The target was glutaredoxin-dependent peroxiredoxin.

Target sequence: MPKAVTTAEFFGGRKVVLFGVPGAFTPTCSKDHLPGFVTAAAALKAKGVDEVACVAVNDAFVMGAWGESVGAGEGVRMLADGSAAFTKAAGLDQDLSEGGMGVRSQRYSMVVEDGVVKVLNVEPARGLTCSRADNILSLL

Starting minibinder sequence: SNHVSPEERRMIEKMMRILKMMIKMVEKMLKENAGDDEKRRPLKKIKEMLMKMLEALAFRIKDIEIA

Predicted starting complex, target first:
Amino acid sequence: MPKAVTTAEFFGGRKVVLFGVPGAFTPTCSKDHLPGFVTAAAALKAKGVDEVACVAVNDAFVMGAWGESVGAGEGVRMLADGSAAFTKAAGLDQDLSEGGMGVRSQRYSMVVEDGVVKVLNVEPARGLTCSRADNILSLL
Amino acid sequence: SNHVSPEERRMIEKMMRILKMMIKMVEKMLKENAGDDEKRRPLKKIKEMLMKMLEALAFRIKDIEIA
């Protein structure tokens, strides 16, 4: 059952690695970005990360099903921003209407300590480069 | 704190709108200086700083769902 939380409650007092993706079940997200963080989750937590979380502009039912399909388990927390409220507020949205997806998240990864963004890697173009899990891992 | 008063929320939302406007200005400057890496480098750093500020404010006042 989906649970609404404030971002203050989720990020407060914690070191969180958050990555954002354009959408659940899409090719790069499903084959590379999320699996990369699932694989890296234990190493990230060993370096002091309290939570590794994926966020997308999708509803919580879709995000839950997607997490199960990739085997996210306890390693990666699946977060839904289904109305894009956080994503738009954070300036991390993009318009993918030409591809039939509407407003979605840009692709990024970040390190957040107690709500303060310490590292921010936003993909400058289509593709998966700077926002990969191994890049975050190398910076910790 | 976890709780933001209605007045504080209004102030944060106004600051976020200003930051978004500043980011748009920097993006326009980046477009105007396409191909000029020396002018673009400090603009990219300013944009990154503004984005981090915007995101920190969004973390204070928005909700998400745990799947």

All structures and binding effects described here were computed, and would need to be confirmed by experiment.

The first design carried Ala67Ile, at the binder's C-terminus, and came out behind its parent, the starting sequence, in the prediction. Ala67 had rested against target Ala60, Met63 and Met78 and formed a backbone hydrogen bond with Met78. The mutant could not be placed reliably on the target, so crowding by the branched side chain was only a possible explanation.

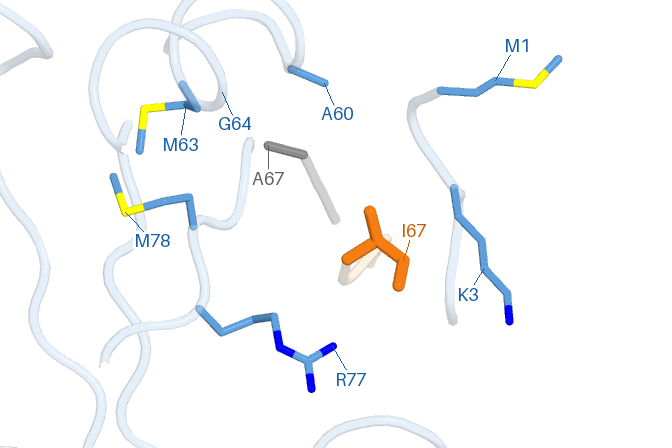
Ala67Ile overlaid on the parent's pose near target Ala60, Met63 and Met78, with the old side chain gray, the new one orange and target residues blue. Throughout, dashed lines are the polar contacts of just the one model drawn; the text counts only contacts that most of the models share.

Phe59Arg, in the binder's second helix, was predicted to destabilize the complex severely. The parent's ring sat in a hydrophobic pocket formed by target Phe11, Leu18, Phe86, Met110, Val112 and Val117. The mutant's binding geometry was uncertain, but a charged group would probably be costly to bury among these residues.

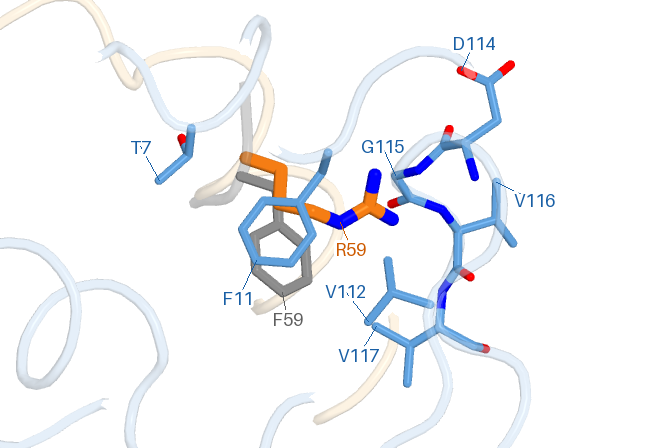
Phe59Arg overlaid on the parent's pose, with target Phe11, Val112 and Val117.

With Ala67Leu, predicted affinity was much lower than the parent's. Leucine added bulk where alanine had fitted against target Ala60, Met63 and Met78, but no dependable model of the complex emerged to show the cause of the drop.

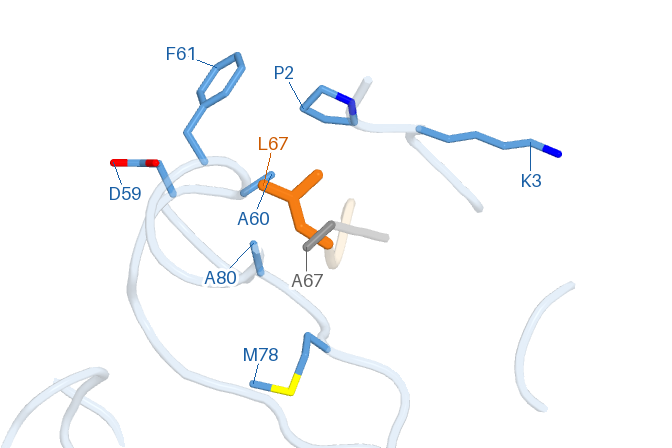
Ala67Leu overlaid on the parent's pose, beside target Ala60, Phe61 and Met78.

Glu55Ile, in the second helix, came out far ahead in the prediction. Glutamate had lain against target Ala90, Leu92 and Leu120, none of which could balance its charge. Isoleucine kept Leu92 and Leu120, left Ala90 and reached Met110 and Val117 on the target's strands. Nearby, binder Met51 shifted from target Leu92 to Leu120, while binder Phe59 lost target Val117 and binder Ile64 lost target Phe86. Matching a nonpolar side chain to a nonpolar patch probably outweighed these losses. This design became the parent.

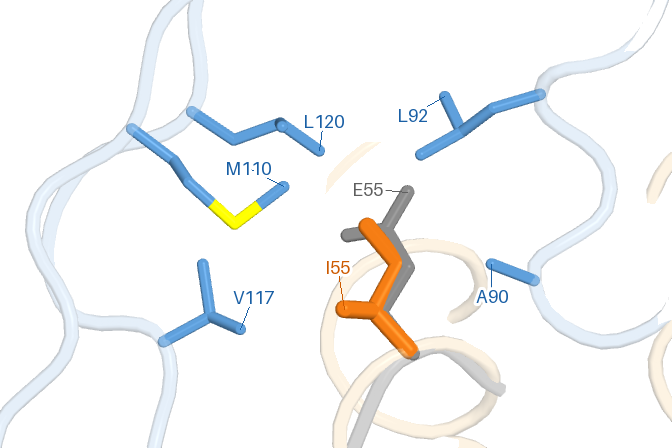
Glu55Ile among target Ala90, Leu92, Met110, Val117 and Leu120.

Ile55Leu left predicted affinity essentially unchanged. Leucine retained all of isoleucine's partners and added target Ala90, which binder Ala58 stopped touching. The patch appeared to accept either branching pattern, and the parent kept isoleucine.

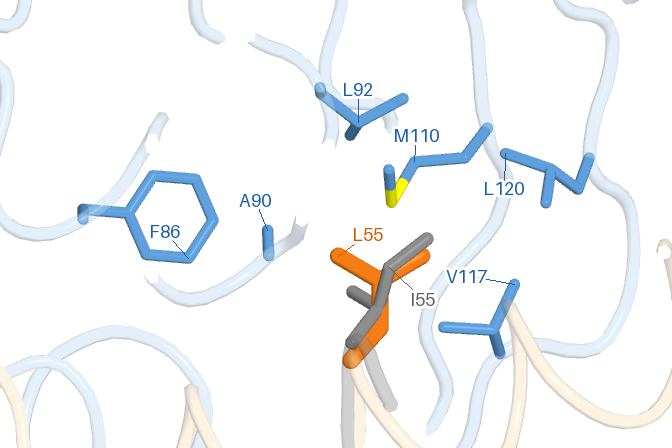
Ile55Leu with target Ala90, Leu92, Met110, Val117 and Leu120.

Lys52Leu, a helical turn earlier, was predicted to destabilize the complex. Both side chains lay against target Val117 and Leu120, but only lysine donated a hydrogen bond to the backbone of target Lys118. Lysine seemed to suit this site because its long carbon chain supplied packing while its amine made a polar contact that leucine could not replace.

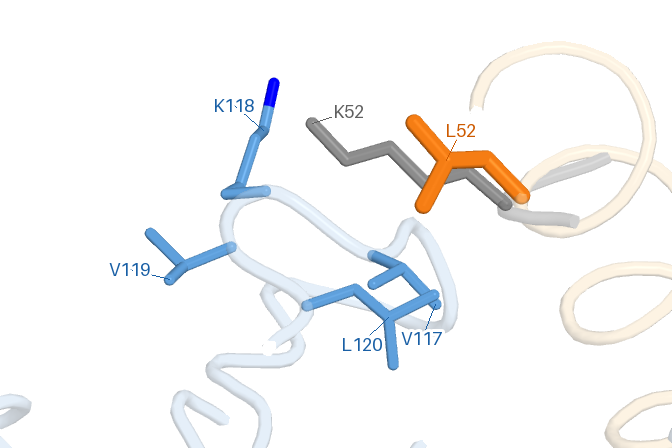
Lys52Leu beside target Val117, Lys118 and Leu120.

The Ile55Lys design fell far behind the parent in the prediction. Lysine formed a hydrogen bond to the backbone of target Ala90 and still touched Leu92 and Leu120, but gave up Met110 and Val117. Its packing partners were the same as glutamate's, suggesting that a charge of either sign kept the side chain from settling into the hydrophobic patch.

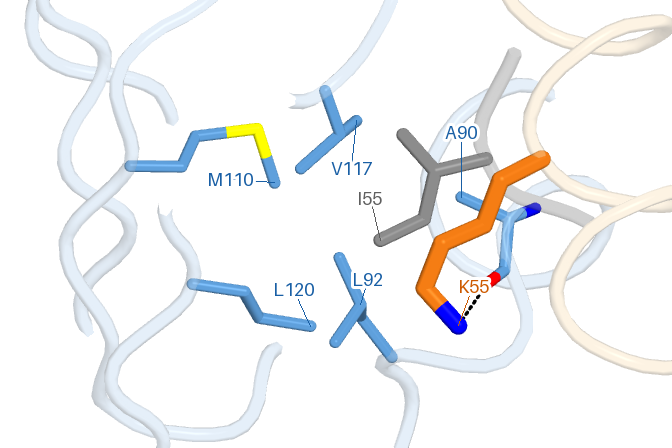
Ile55Lys among target Ala90, Leu92, Met110, Val117 and Leu120.

Ile55Val came out level with the parent in the prediction and was not carried forward. The shorter valine no longer reached target Leu92 or Leu120, yet held on to Met110 and Val117. Nonpolar contact with that pair, which both charged residues had missed, therefore looked like the more important job of this position.

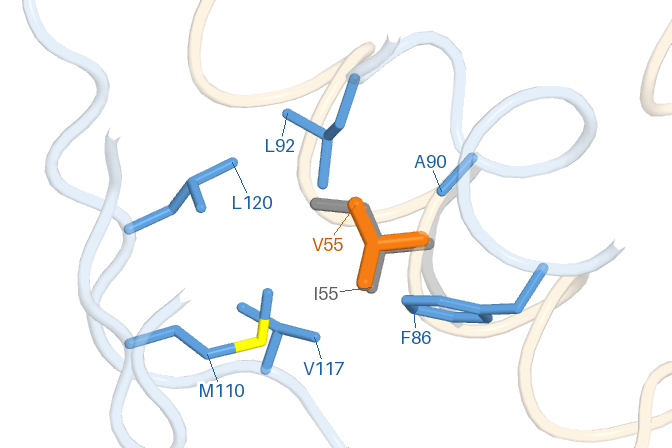
Ile55Val with target Leu92, Met110, Val117 and Leu120.

Glu65Asp, in the binder's short strand, had no appreciable effect on predicted affinity. Aspartate lost glutamate's contact with target Ala60 but preserved the backbone hydrogen bond with target Ala80. The position seemed to contribute mainly through its main chain, and the parent retained glutamate.

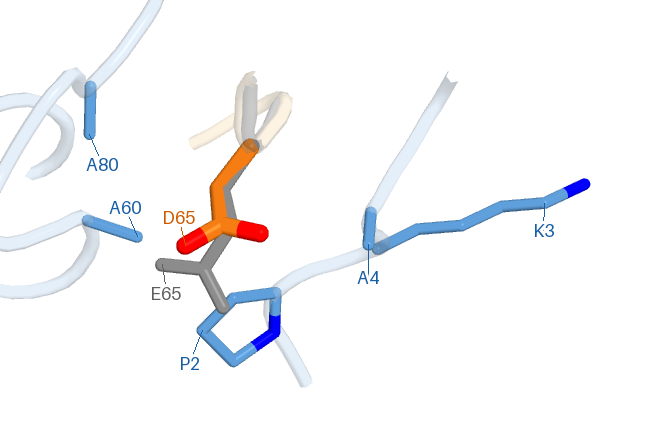
Glu65Asp near target Ala4, Ala60 and Ala80.

Predicted affinity was lower with Ile55Phe. The ring kept isoleucine's partners and also reached target Phe86, Ala90 and Tyr108. However, neighboring binder Phe59 lost its packing against target Thr7 and Leu18 while picking up Val117. The bulkier residue may have disturbed the fit of Phe59, so that a wider footprint brought no benefit.

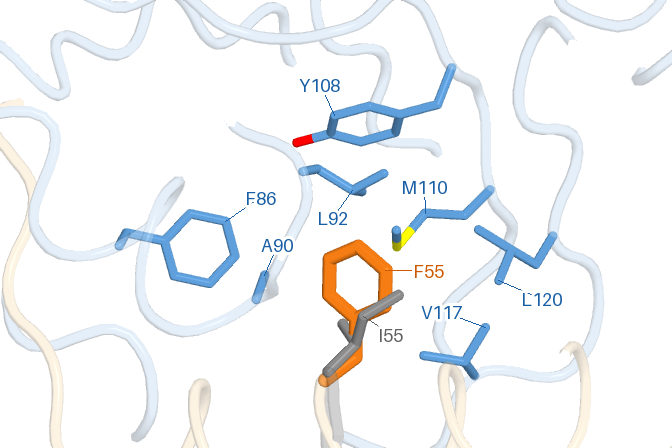
Ile55Phe among target Phe86, Ala90, Leu92, Tyr108 and Met110.

Ala67Leu, now made in the parent carrying Ile55, was predicted to leave the stability of the complex about the same. Leucine touched target Pro2 and Phe61, abandoning alanine's contacts with Ala60, Met63 and Met78, including the backbone hydrogen bond. The stronger predicted anchoring of the helix may have let the terminus rearrange at little cost, although the contacts did not establish why this mutation had fared so much worse in the starting sequence. Alanine stayed.

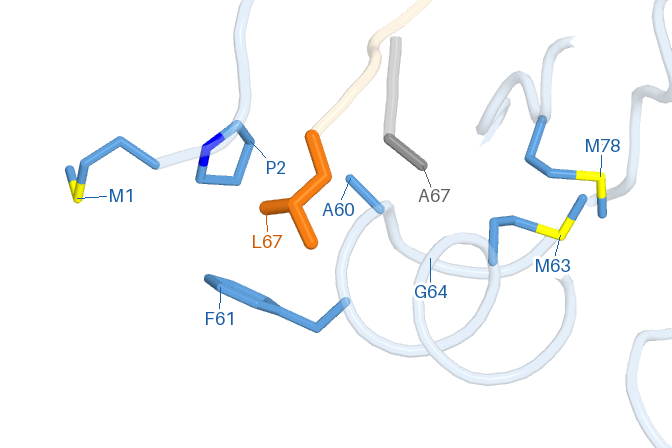
Ala67Leu with target Pro2, Ala60, Phe61, Met63 and Met78.

Ala58Ile, in the second helix, was predicted to destabilize the complex greatly. Isoleucine faced the same target residues as alanine, Phe86, Ala89 and Ala90, but the hydrogen bond from its backbone to target Thr7 was absent. Binder Met16 also parted from target Ala89, binder Lys20 lost its hydrogen bond to target Lys88, and binder Ile55 lost target Leu92. These scattered losses suggested that the larger side chain wedged the two surfaces apart.

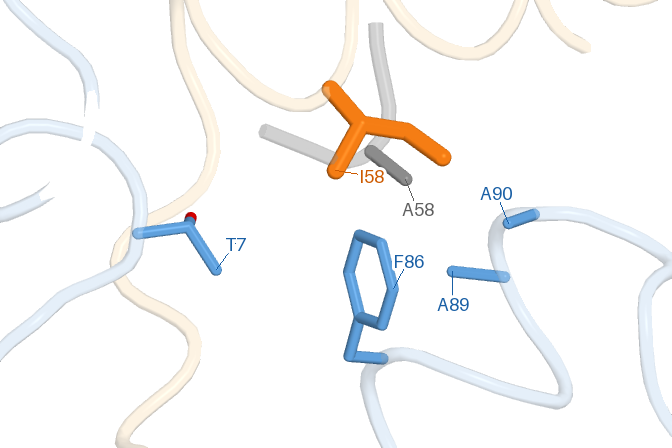
Ala58Ile facing target Thr7, Phe86, Ala89 and Ala90.

Phe59Arg, repeated in the Ile55 parent, came out behind in the prediction. The backbone hydrogen bonds to target Thr7 and Ala8 survived, as did contact with Phe11 and Gly115, but arginine did not engage Leu18, Phe86, Met110 or Val112. Leaving this pocket unfilled was the likely cost, even with the main chain still attached.

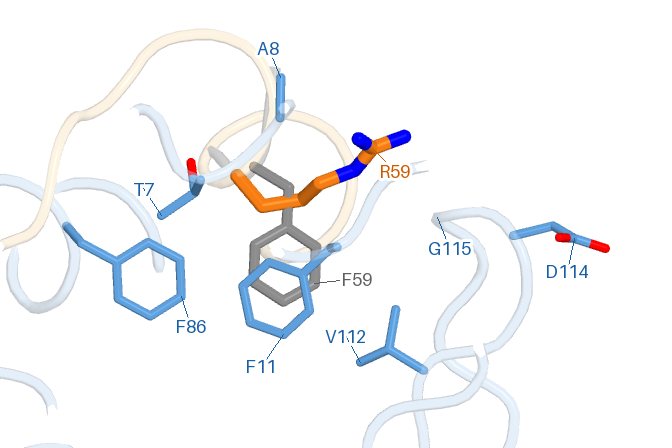
Phe59Arg with target Thr7, Ala8, Phe11, Phe86 and Gly115.

For Ile46Met, in the second helix, predicted affinity was about that of the parent. Neither residue made a persistent contact with the target, consistent with a conservative swap away from the interface. The mutation was not kept.

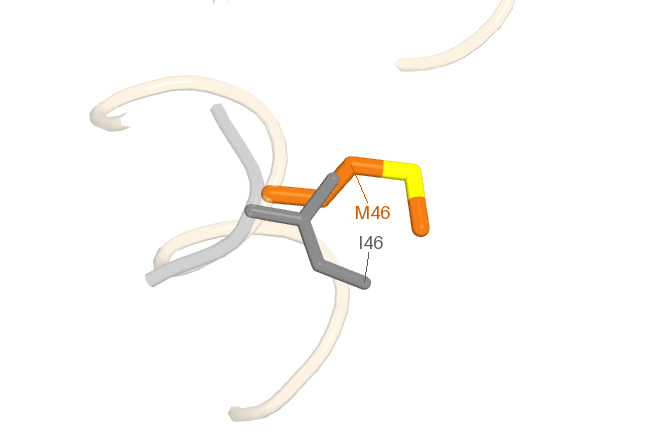
Ile46Met, with no target residue near enough to be drawn.

Lys62Ser, in the loop between the binder's second helix and its strand, was predicted to stabilize the complex. Serine preserved the backbone hydrogen bonds with target Thr7 and the contact with Phe86, and exchanged lysine's contacts with Ala85 and Ala89 for packing against Thr7. Further along, binder Ile66 gained target Phe10 and Leu79. The smaller residue may have let the loop and strand sit more snugly, and this design became the parent.

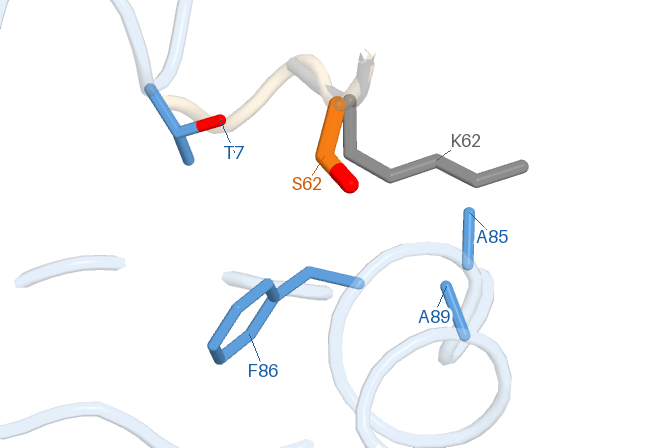
Lys62Ser beside target Thr7, Ala85, Phe86 and Ala89.

Phe59His gave a lower predicted affinity than this new parent. Histidine maintained the backbone hydrogen bonds and still touched target Phe11, Phe86 and Val112, but lost packing with Thr7, Leu18, Met110 and Gly115. Its smaller, more polar ring was apparently only a partial substitute for phenylalanine.

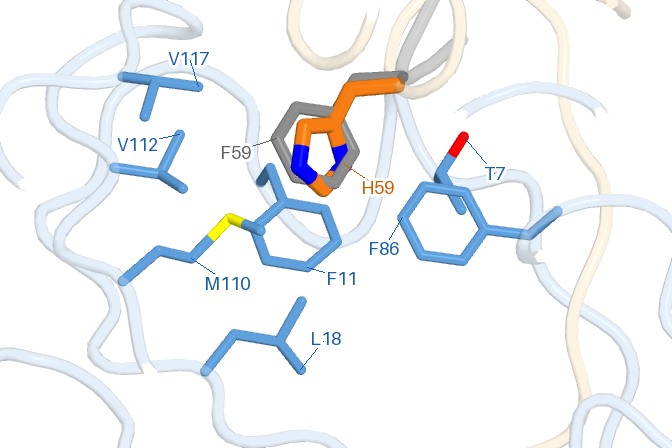
Phe59His among target Phe11, Leu18, Phe86, Met110 and Val112.

The best design overall was Glu55Ile/Lys62Ser, which came out far ahead of the starting sequence in the prediction and had a confidently modelled interface.

Final sequence: SNHVSPEERRMIEKMMRILKMMIKMVEKMLKENAGDDEKRRPLKKIKEMLMKMLIALAFRISDIEIA

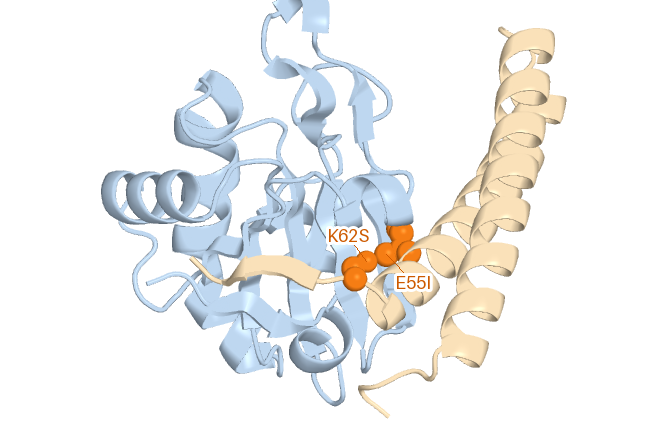
The whole final complex, with the target pale blue, the binder pale orange and the Glu55Ile/Lys62Ser side chains as orange spheres.

Against this target, the predictions favored a binder whose second helix presented closely fitted nonpolar side chains. Binder position 55 did best with a branched aliphatic residue against target Met110 and Val117, with isoleucine, leucine and valine about equal. Position 59 favored phenylalanine in the pocket around target Phe11, Leu18 and Phe86, and position 58 favored the small alanine. At position 52, lysine offered both packing and a hydrogen bond to the target backbone.

Beyond the helix, the predictions preferred serine to lysine at binder position 62, and residues 64 to 67 formed backbone hydrogen bonds with target Val5, Ala80, Lys3 and Met78. Binder position 65 accepted either acidic residue, and alanine was the safest choice at 67. The changes to avoid, by these predictions, were a charge or an aromatic ring at 55, a charged or polar residue at 59, added bulk at 58, and loss of the hydrogen bond donor at 52.